Nanobody design against the lipoyl-binding domain of Synechococcus glycine cleavage system H protein

Target sequence: IAVIGISAYAIDQLGDIVFLELPEVGSTIAIGASFGTVESVKAVEEVYAPVTGEIIERNEAALEAPEILNSDPYEQGWLLKVQ

Starting nanobody: QVQLVESGGGLVQAEGSLRLSCLVSGDVLNVISLGWYRQAPGKQREFVARIRKGGTIDYADSVRGRFTISKDNSKKTLYLQMGSLQPEDTAVYYCRLFGSAVYWGQGTQVTVSS

In silico complex, binder last:
């Protein structure tokens, strides 16, 4: 099981995060492809898959309240778990 | 293979209007959102408007009240009606589809002169 996230550095460069989109659980992501988007007040950035796998879990708290990525990046900086 | 093709961009005077179209082709499954984004020279790409699965529509504060996003499922086309255009709306406008992956169009240039 691989845990995919966004680094605290990347979060700092984006600024206040206002929107997050991730694929549904059960979807497959492919290595090197963009699997979702992190949107801040100043920029839209794609997030890319470091592995191929099926999504088994998403950070639902971050989807509902994306600002937790800013306030707790080390504990809440994960996005997907894949197998 | 999903393709997005934007059209309708061009040069327009301030306070003018334009309507952008985005034709969606290919086998599109599990669409989570369709939207418009833009990128001005020297700036990062920014959100403009989106339609989410279920019909919820979001607008960036800078365009709320001036732009209207819509879609026609029978024509597989996403639209952006842009009114009260200002020079700061000048950018390349991109259509985006999010589903199992992120798909972008090639972009259409909108230039608003004063």
């Amino acid at each position: 099981i691989a845990v995919i996230g966004i680094s605290a550095y990347a979060i700092d460069q984006l600024g206040d995060i206002v929107f997050l989109e991730l694929p549904e659980v059960g979807s497959t992501i492919a290595i090197g492809a963009s699997f979702g988007t992190v949107e801040s007040v100043k920029a839209v950035e794609e997030v890319y898959a470091p592995v191929t796998g099926e999504i088994i879990e998403r950070n639902e708290a971050a989807l509902e309240a994306p600002e937790i990525l800013n306030s707790d990046p080390y504990e809440q900086g994960w996005l997907l778990k894949v197998q | 293979q999903v393709q997005l093709v934007e059209s309708g961009g061009g040069l327009v005077q301030a306070e003018g209007s334009l309507r952008l179209s985005c034709l969606v082709s290919g086998d599109v499954l599990n669409v989570i959102s369709l939207g418009w984004y833009r990128q001005a020279p020297g700036k990062q790409r920014e959100f403009v408007a989106r339609i989410r699965k279920g019909g919820t529509i979001d607008y960036a504060d800078s365009v709320r009240g001036r732009f209207t996003i819509s879609k026609d499922n029978s024509k597989k086309t996403l639209y952006l009606q842009m009114g009260s255009l200002q020079p700061e709306d000048t950018a390349v406008y991109y259509c985006r589809l999010f589903g199992s992956a992120v798909y972008w169009g090639q972009g259409t240039q909108v230039t608003v002169s004063s």

The site is largely strand and loop, where the target's acidic E21, E24, E39 and E46 lie among nonpolar F19, L22, P23 and V44. The binder meets it with its CDR loops and framework. Numbering is sequential along each chain, with no antibody scheme applied. Every structure and binding outcome here is computed, not measured.

Each step changes the current lead, initially the starting nanobody. Changes carry forward only when they produce a new lead.

Step 1. True or false: S100->V with V102->L strengthens binding. Prediction: False; binding weakens. In CDR3, S100 grazes target P23 and T28, while V102 rests against target S34 and G36. Leucine may crowd that backbone, but the variant has no reliable pose to confirm this.

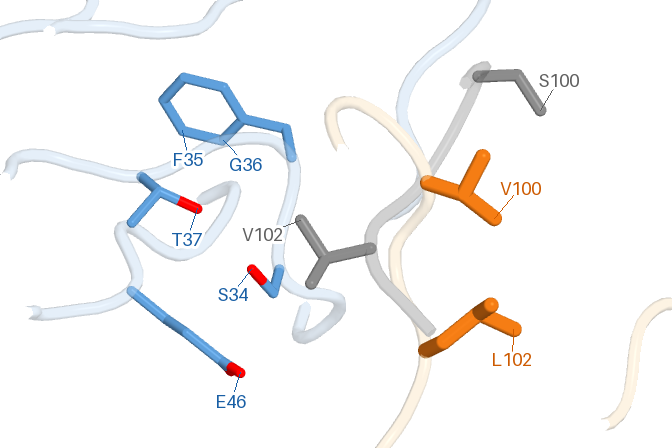
S100->V and V102->L are overlaid on the lead's pose near target S34 and G36, with old side chains gray, new ones orange and the target blue. Here and below, any dashes link polar atoms that lie close in one sampled model; the description keeps to bonds found in a majority of the models.

Step 2. If you try I32->V and R96->K, what do you anticipate? Prediction: An improvement, and a new lead. In CDR3, K96 keeps arginine's salt bridge to target E21 and hydrogen bond to T37, and adds a bridge to E39. Lysine may fit better between these acids, though the CDR1 change, which removes light contact with target E21 through E24, could also contribute.

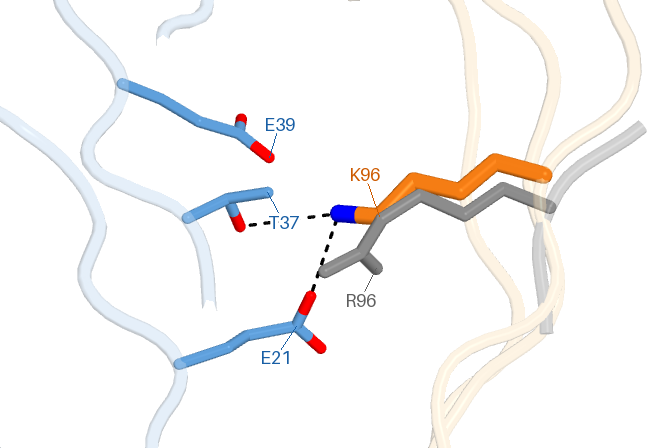
R96->K is shown with target E21, T37 and E39.

Step 3. Do S33->N and R52->W make a better or worse binder? Prediction: A much worse one, with no dependable pose. In the lead, CDR1's S33 hydrogen-bonds to target E21 and CDR2's R52 lies against target F19. Both replacements are bulkier and may not fit.

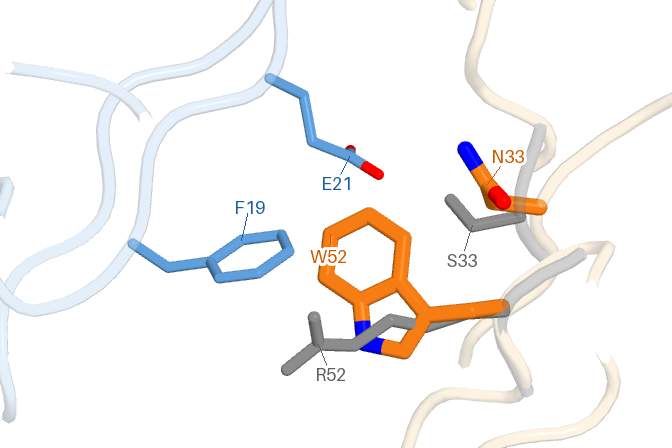
S33->N and R52->W are overlaid on the lead's pose near target F19 and E21.

Step 4. True or false: K96->N with F98->Y strengthens binding. Prediction: False; binding weakens sharply and the pose is uncertain. Neutral asparagine cannot replace lysine's salt bridges. Tyrosine adds a hydroxyl where CDR3's F98 covers target E21, L22, P23 and G36.

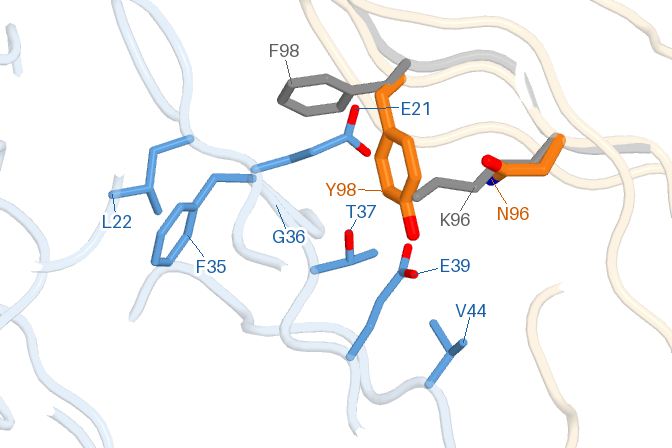
K96->N and F98->Y are overlaid on the lead's pose near target E21, L22 and E39.

Step 5. What would you expect from S33->R and F98->H? Prediction: A steep decline, without a reliable pose. Arginine complements target E21 in charge but may be too long for serine's place. Histidine makes the ring facing target L22 and P23 more polar.

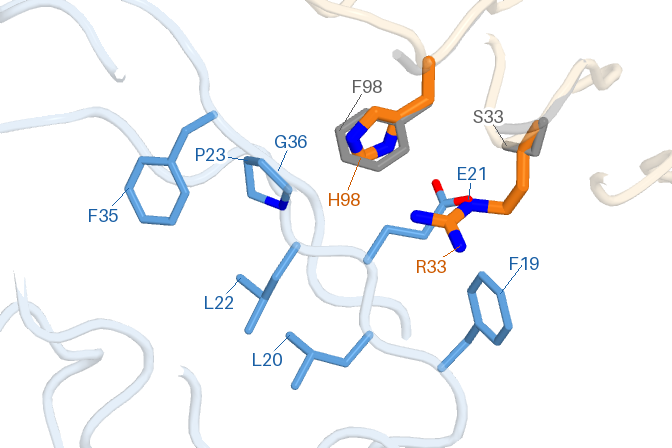
S33->R and F98->H are overlaid on the lead's pose near target E21, L22 and P23.

Step 6. Is the binder better or worse with R50->Q and F98->M? Prediction: Far worse, and it cannot be placed with confidence. CDR2's R50 lies against target F19 and forms a salt bridge with E39. Methionine keeps position 98 nonpolar, so the lost charge is a plausible but unproven cause.

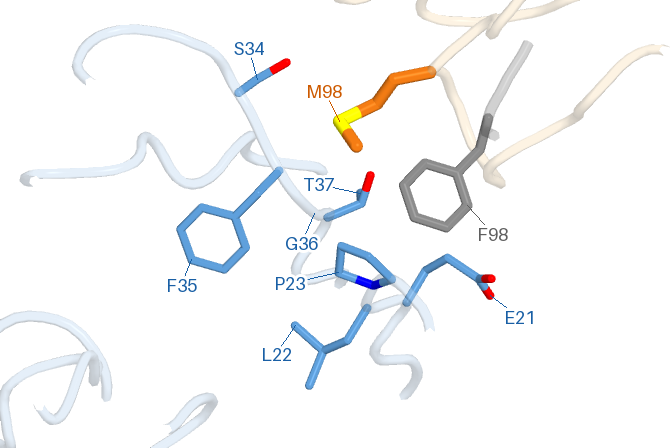
F98->M is shown with target E21, L22, P23 and G36.

Step 7. True or false: S33->G with R50->Q strengthens binding. Prediction: False; binding falls greatly and no trustworthy pose emerges. Glycine lacks a hydroxyl to offer target E21, and glutamine lacks a charge for target E39. Either loss could matter.

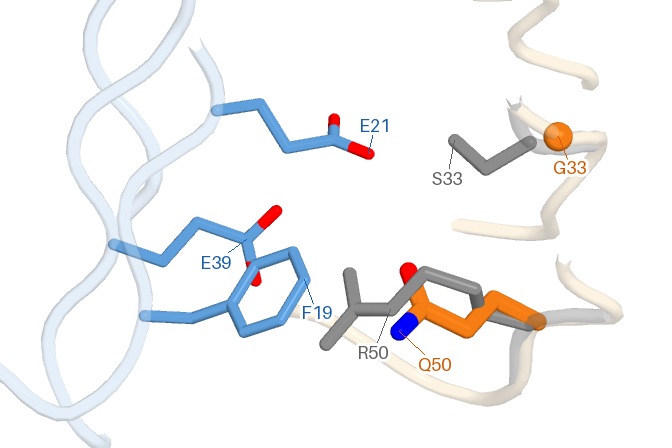
S33->G and R50->Q are overlaid on the lead's pose near target F19, E21 and E39.

Step 8. If you try R50->S and F98->Y, what follows? Prediction: A large decline, with the pose unresolved. Serine has neither arginine's reach over target F19 nor its charge for E39. Tyrosine again brings a hydroxyl to the patch around target L22.

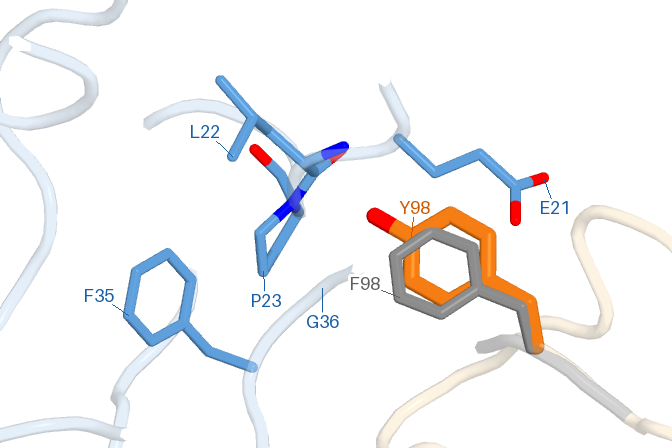
F98->Y is overlaid on the lead's pose near target E21, L22 and P23.

Step 9. Do V31->N and F98->L make a better or worse binder? Prediction: A much better one, which becomes the lead. Leucine keeps contact with target E21 and L22 but gives up P23 and G36. Binder K53 now nestles against target E24, and K96 against T37. CDR1 position 31 makes no steady contact either way, suggesting that the smaller side chain at 98 lets its neighbors settle.

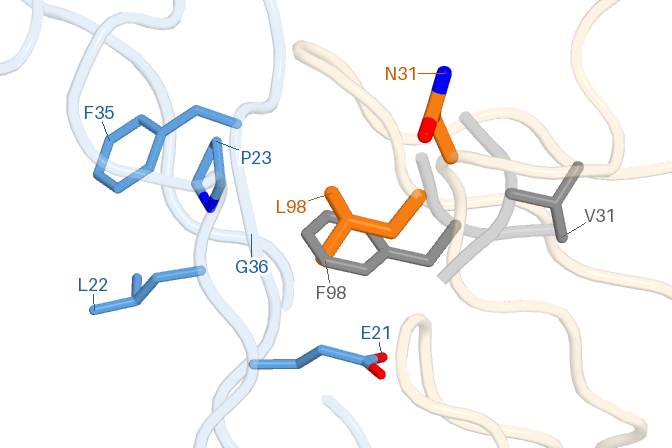
V31->N and F98->L are shown with target E21, L22, P23 and G36.

Step 10. True or false: S33->H with K53->N strengthens binding. Prediction: False; binding is far weaker. Histidine touches target E21 without serine's hydrogen bond. In CDR2, N53 hydrogen-bonds to target E24 but lacks lysine's charge. Binder K96 also loses its bridge to target E39, and framework W104 leaves target E46, suggesting a wider shift.

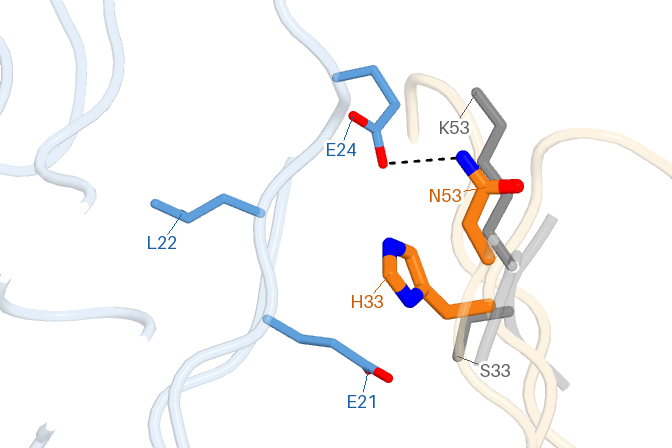
S33->H and K53->N are shown with target E21, L22 and E24.

Step 11. What do you anticipate from K53->H and S100->V? Prediction: A decline. Histidine hydrogen-bonds to target E24, where lysine rested, and valine turns a glancing contact with target S27 into a closer one. These gains may not offset losing a positive charge beside an acid.

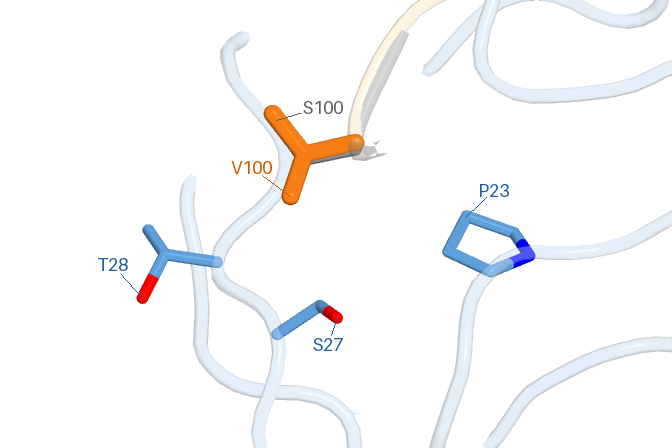
S100->V is shown with target P23, S27 and T28.

Step 12. Is the binder better or worse with R52->L and S100->P? Prediction: Much worse. Leucine only brushes target F19 and E21, whereas arginine lay firmly against F19, and binder K96 loses its bridge to target E39. Proline keeps serine's light contacts, though it may constrain CDR3.

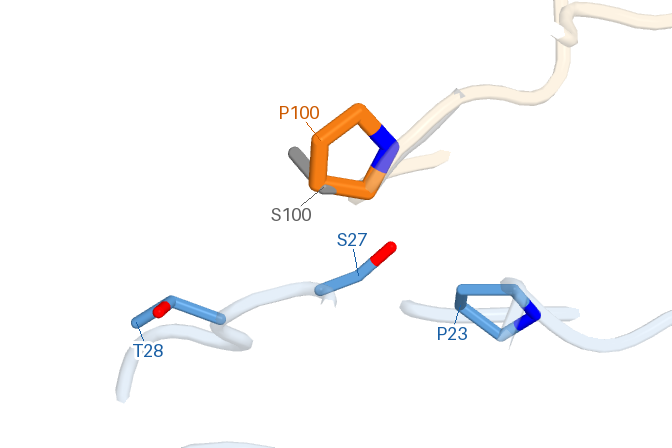
S100->P is shown with target P23, S27 and T28.

Step 13. True or false: N31->V with G99->E strengthens binding. Prediction: True; binding improves, giving a new lead. Position 31 still has no steady contact, and CDR3's E99 only skims target P23, as glycine did. Elsewhere, binder N30 gains a hydrogen bond to target E24 and framework R45 settles against target V44. The changed residues' own contacts do not explain the gain.

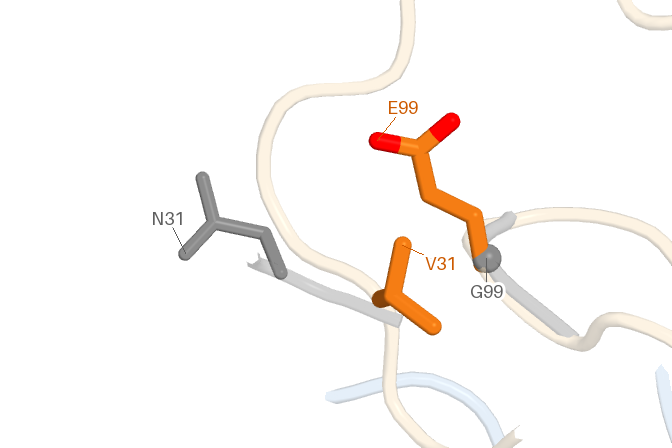
N31->V and G99->E are shown with no target residue close enough to draw.

Step 14. If you try S33->Y and E99->R, what do you expect? Prediction: A steep decline, with no credible pose. Tyrosine's hydroxyl sits much farther out than the serine hydroxyl that meets target E21. The charge reversal near target P23 may contribute too.

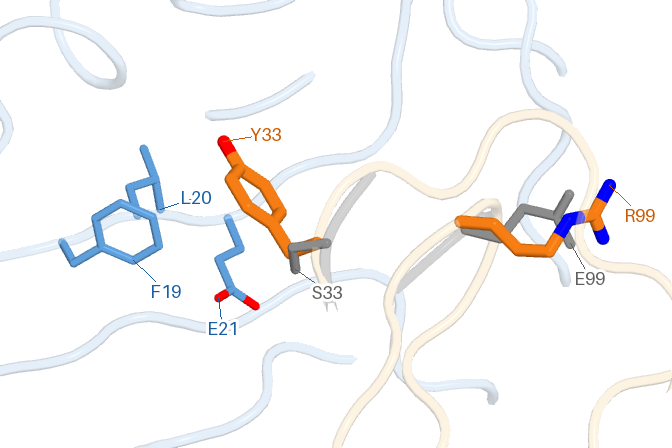
S33->Y and E99->R are shown with target F19, L20 and E21.

Step 15. Do V32->I and L98->F make a better or worse binder? Prediction: A far worse one. Isoleucine, like valine, makes only faint contact. Phenylalanine spreads beyond target E21 and L22 to P23, F35 and G36, yet binder R45 loses its snug fit against target V44, as does K96 against T37. Extra bulk may disturb the seating, echoing step 9.

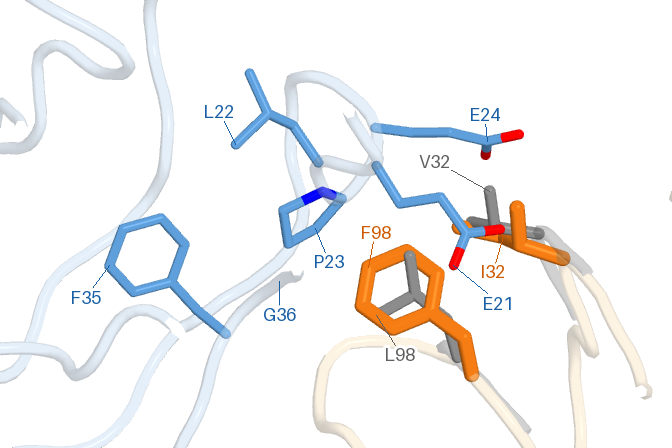
V32->I and L98->F are shown with target E21, L22, P23, F35 and G36.

Step 16. True or false: K96->R with V102->L strengthens binding. Prediction: False; binding drops sharply and the pose is unreliable. In the lead, K96 bridges target E21 and E39, while V102 hugs target S34 and G36 and makes a backbone hydrogen bond to S34. Larger side chains may crowd both spots.

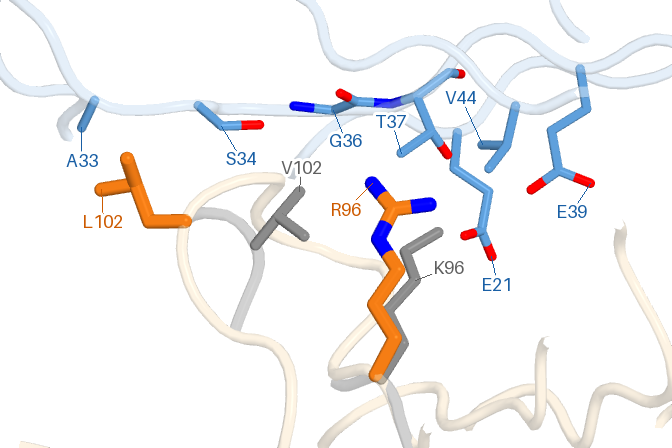
K96->R and V102->L are overlaid on the lead's pose near target E21, S34, G36 and E39.

Step 17. What outcome would you anticipate for K53->R and L98->N? Prediction: A large decline. Arginine keeps the salt bridge to target E24. Asparagine hydrogen-bonds to target E21 but leaves L22, and binder V32 now contacts E21. The binder's N30, R45 and K96 lose interactions with target E24, V44 and E39 respectively. A polar group seems a poor substitute for leucine here.

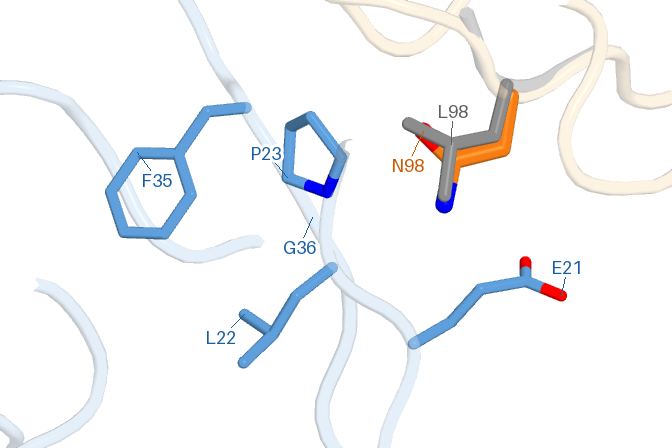
L98->N is shown with target E21, L22 and P23.

Step 18. Is the binder better or worse with L98->Y and S100->L? Prediction: Far worse, with no well-defined pose. Tyrosine puts a large ring where leucine fits against target E21 and L22. L100 adds bulk where serine only skirts target S27 through I29.

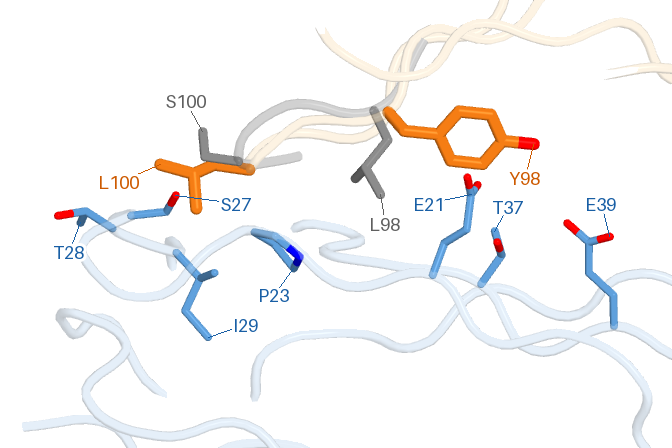
L98->Y and S100->L are overlaid on the lead's pose near target E21, P23, S27 and T28.

The best design comes from step 13 and carries I32->V, R96->K, F98->L and G99->E. It has a confidently modelled interface and is predicted to bind far better than the start.

Final sequence: QVQLVESGGGLVQAEGSLRLSCLVSGDVLNVVSLGWYRQAPGKQREFVARIRKGGTIDYADSVRGRFTISKDNSKKTLYLQMGSLQPEDTAVYYCKLLESAVYWGQGTQVTVSS

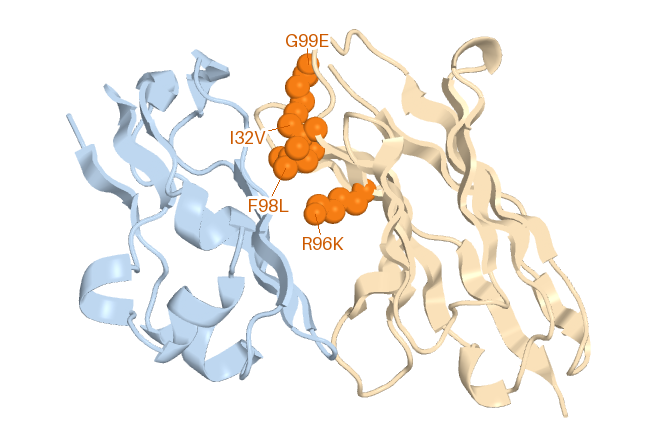
The final complex shows the target in pale blue, the binder in pale orange and side chains that differ from the start as orange spheres.

Since changes come in pairs, individual preferences remain inferences. The predictions favor positive side chains facing the target's acids: binder K96 and R50 at E21 and E39, and K53 at E24. They favor small, polar S33 beside target E21, long R52 against F19, medium nonpolar L98 at L22, and compact V102 at S34 and G36. The binder's framework also holds the site, with Y37 at target E39 and V44, R45 along V44, and W104 at E46, though these residues are never varied.

The predictions argue against removing those positive charges, replacing S33, enlarging V102, or putting rings or polar groups at binder position 98. An added contact appears worthwhile only if the surrounding ones survive.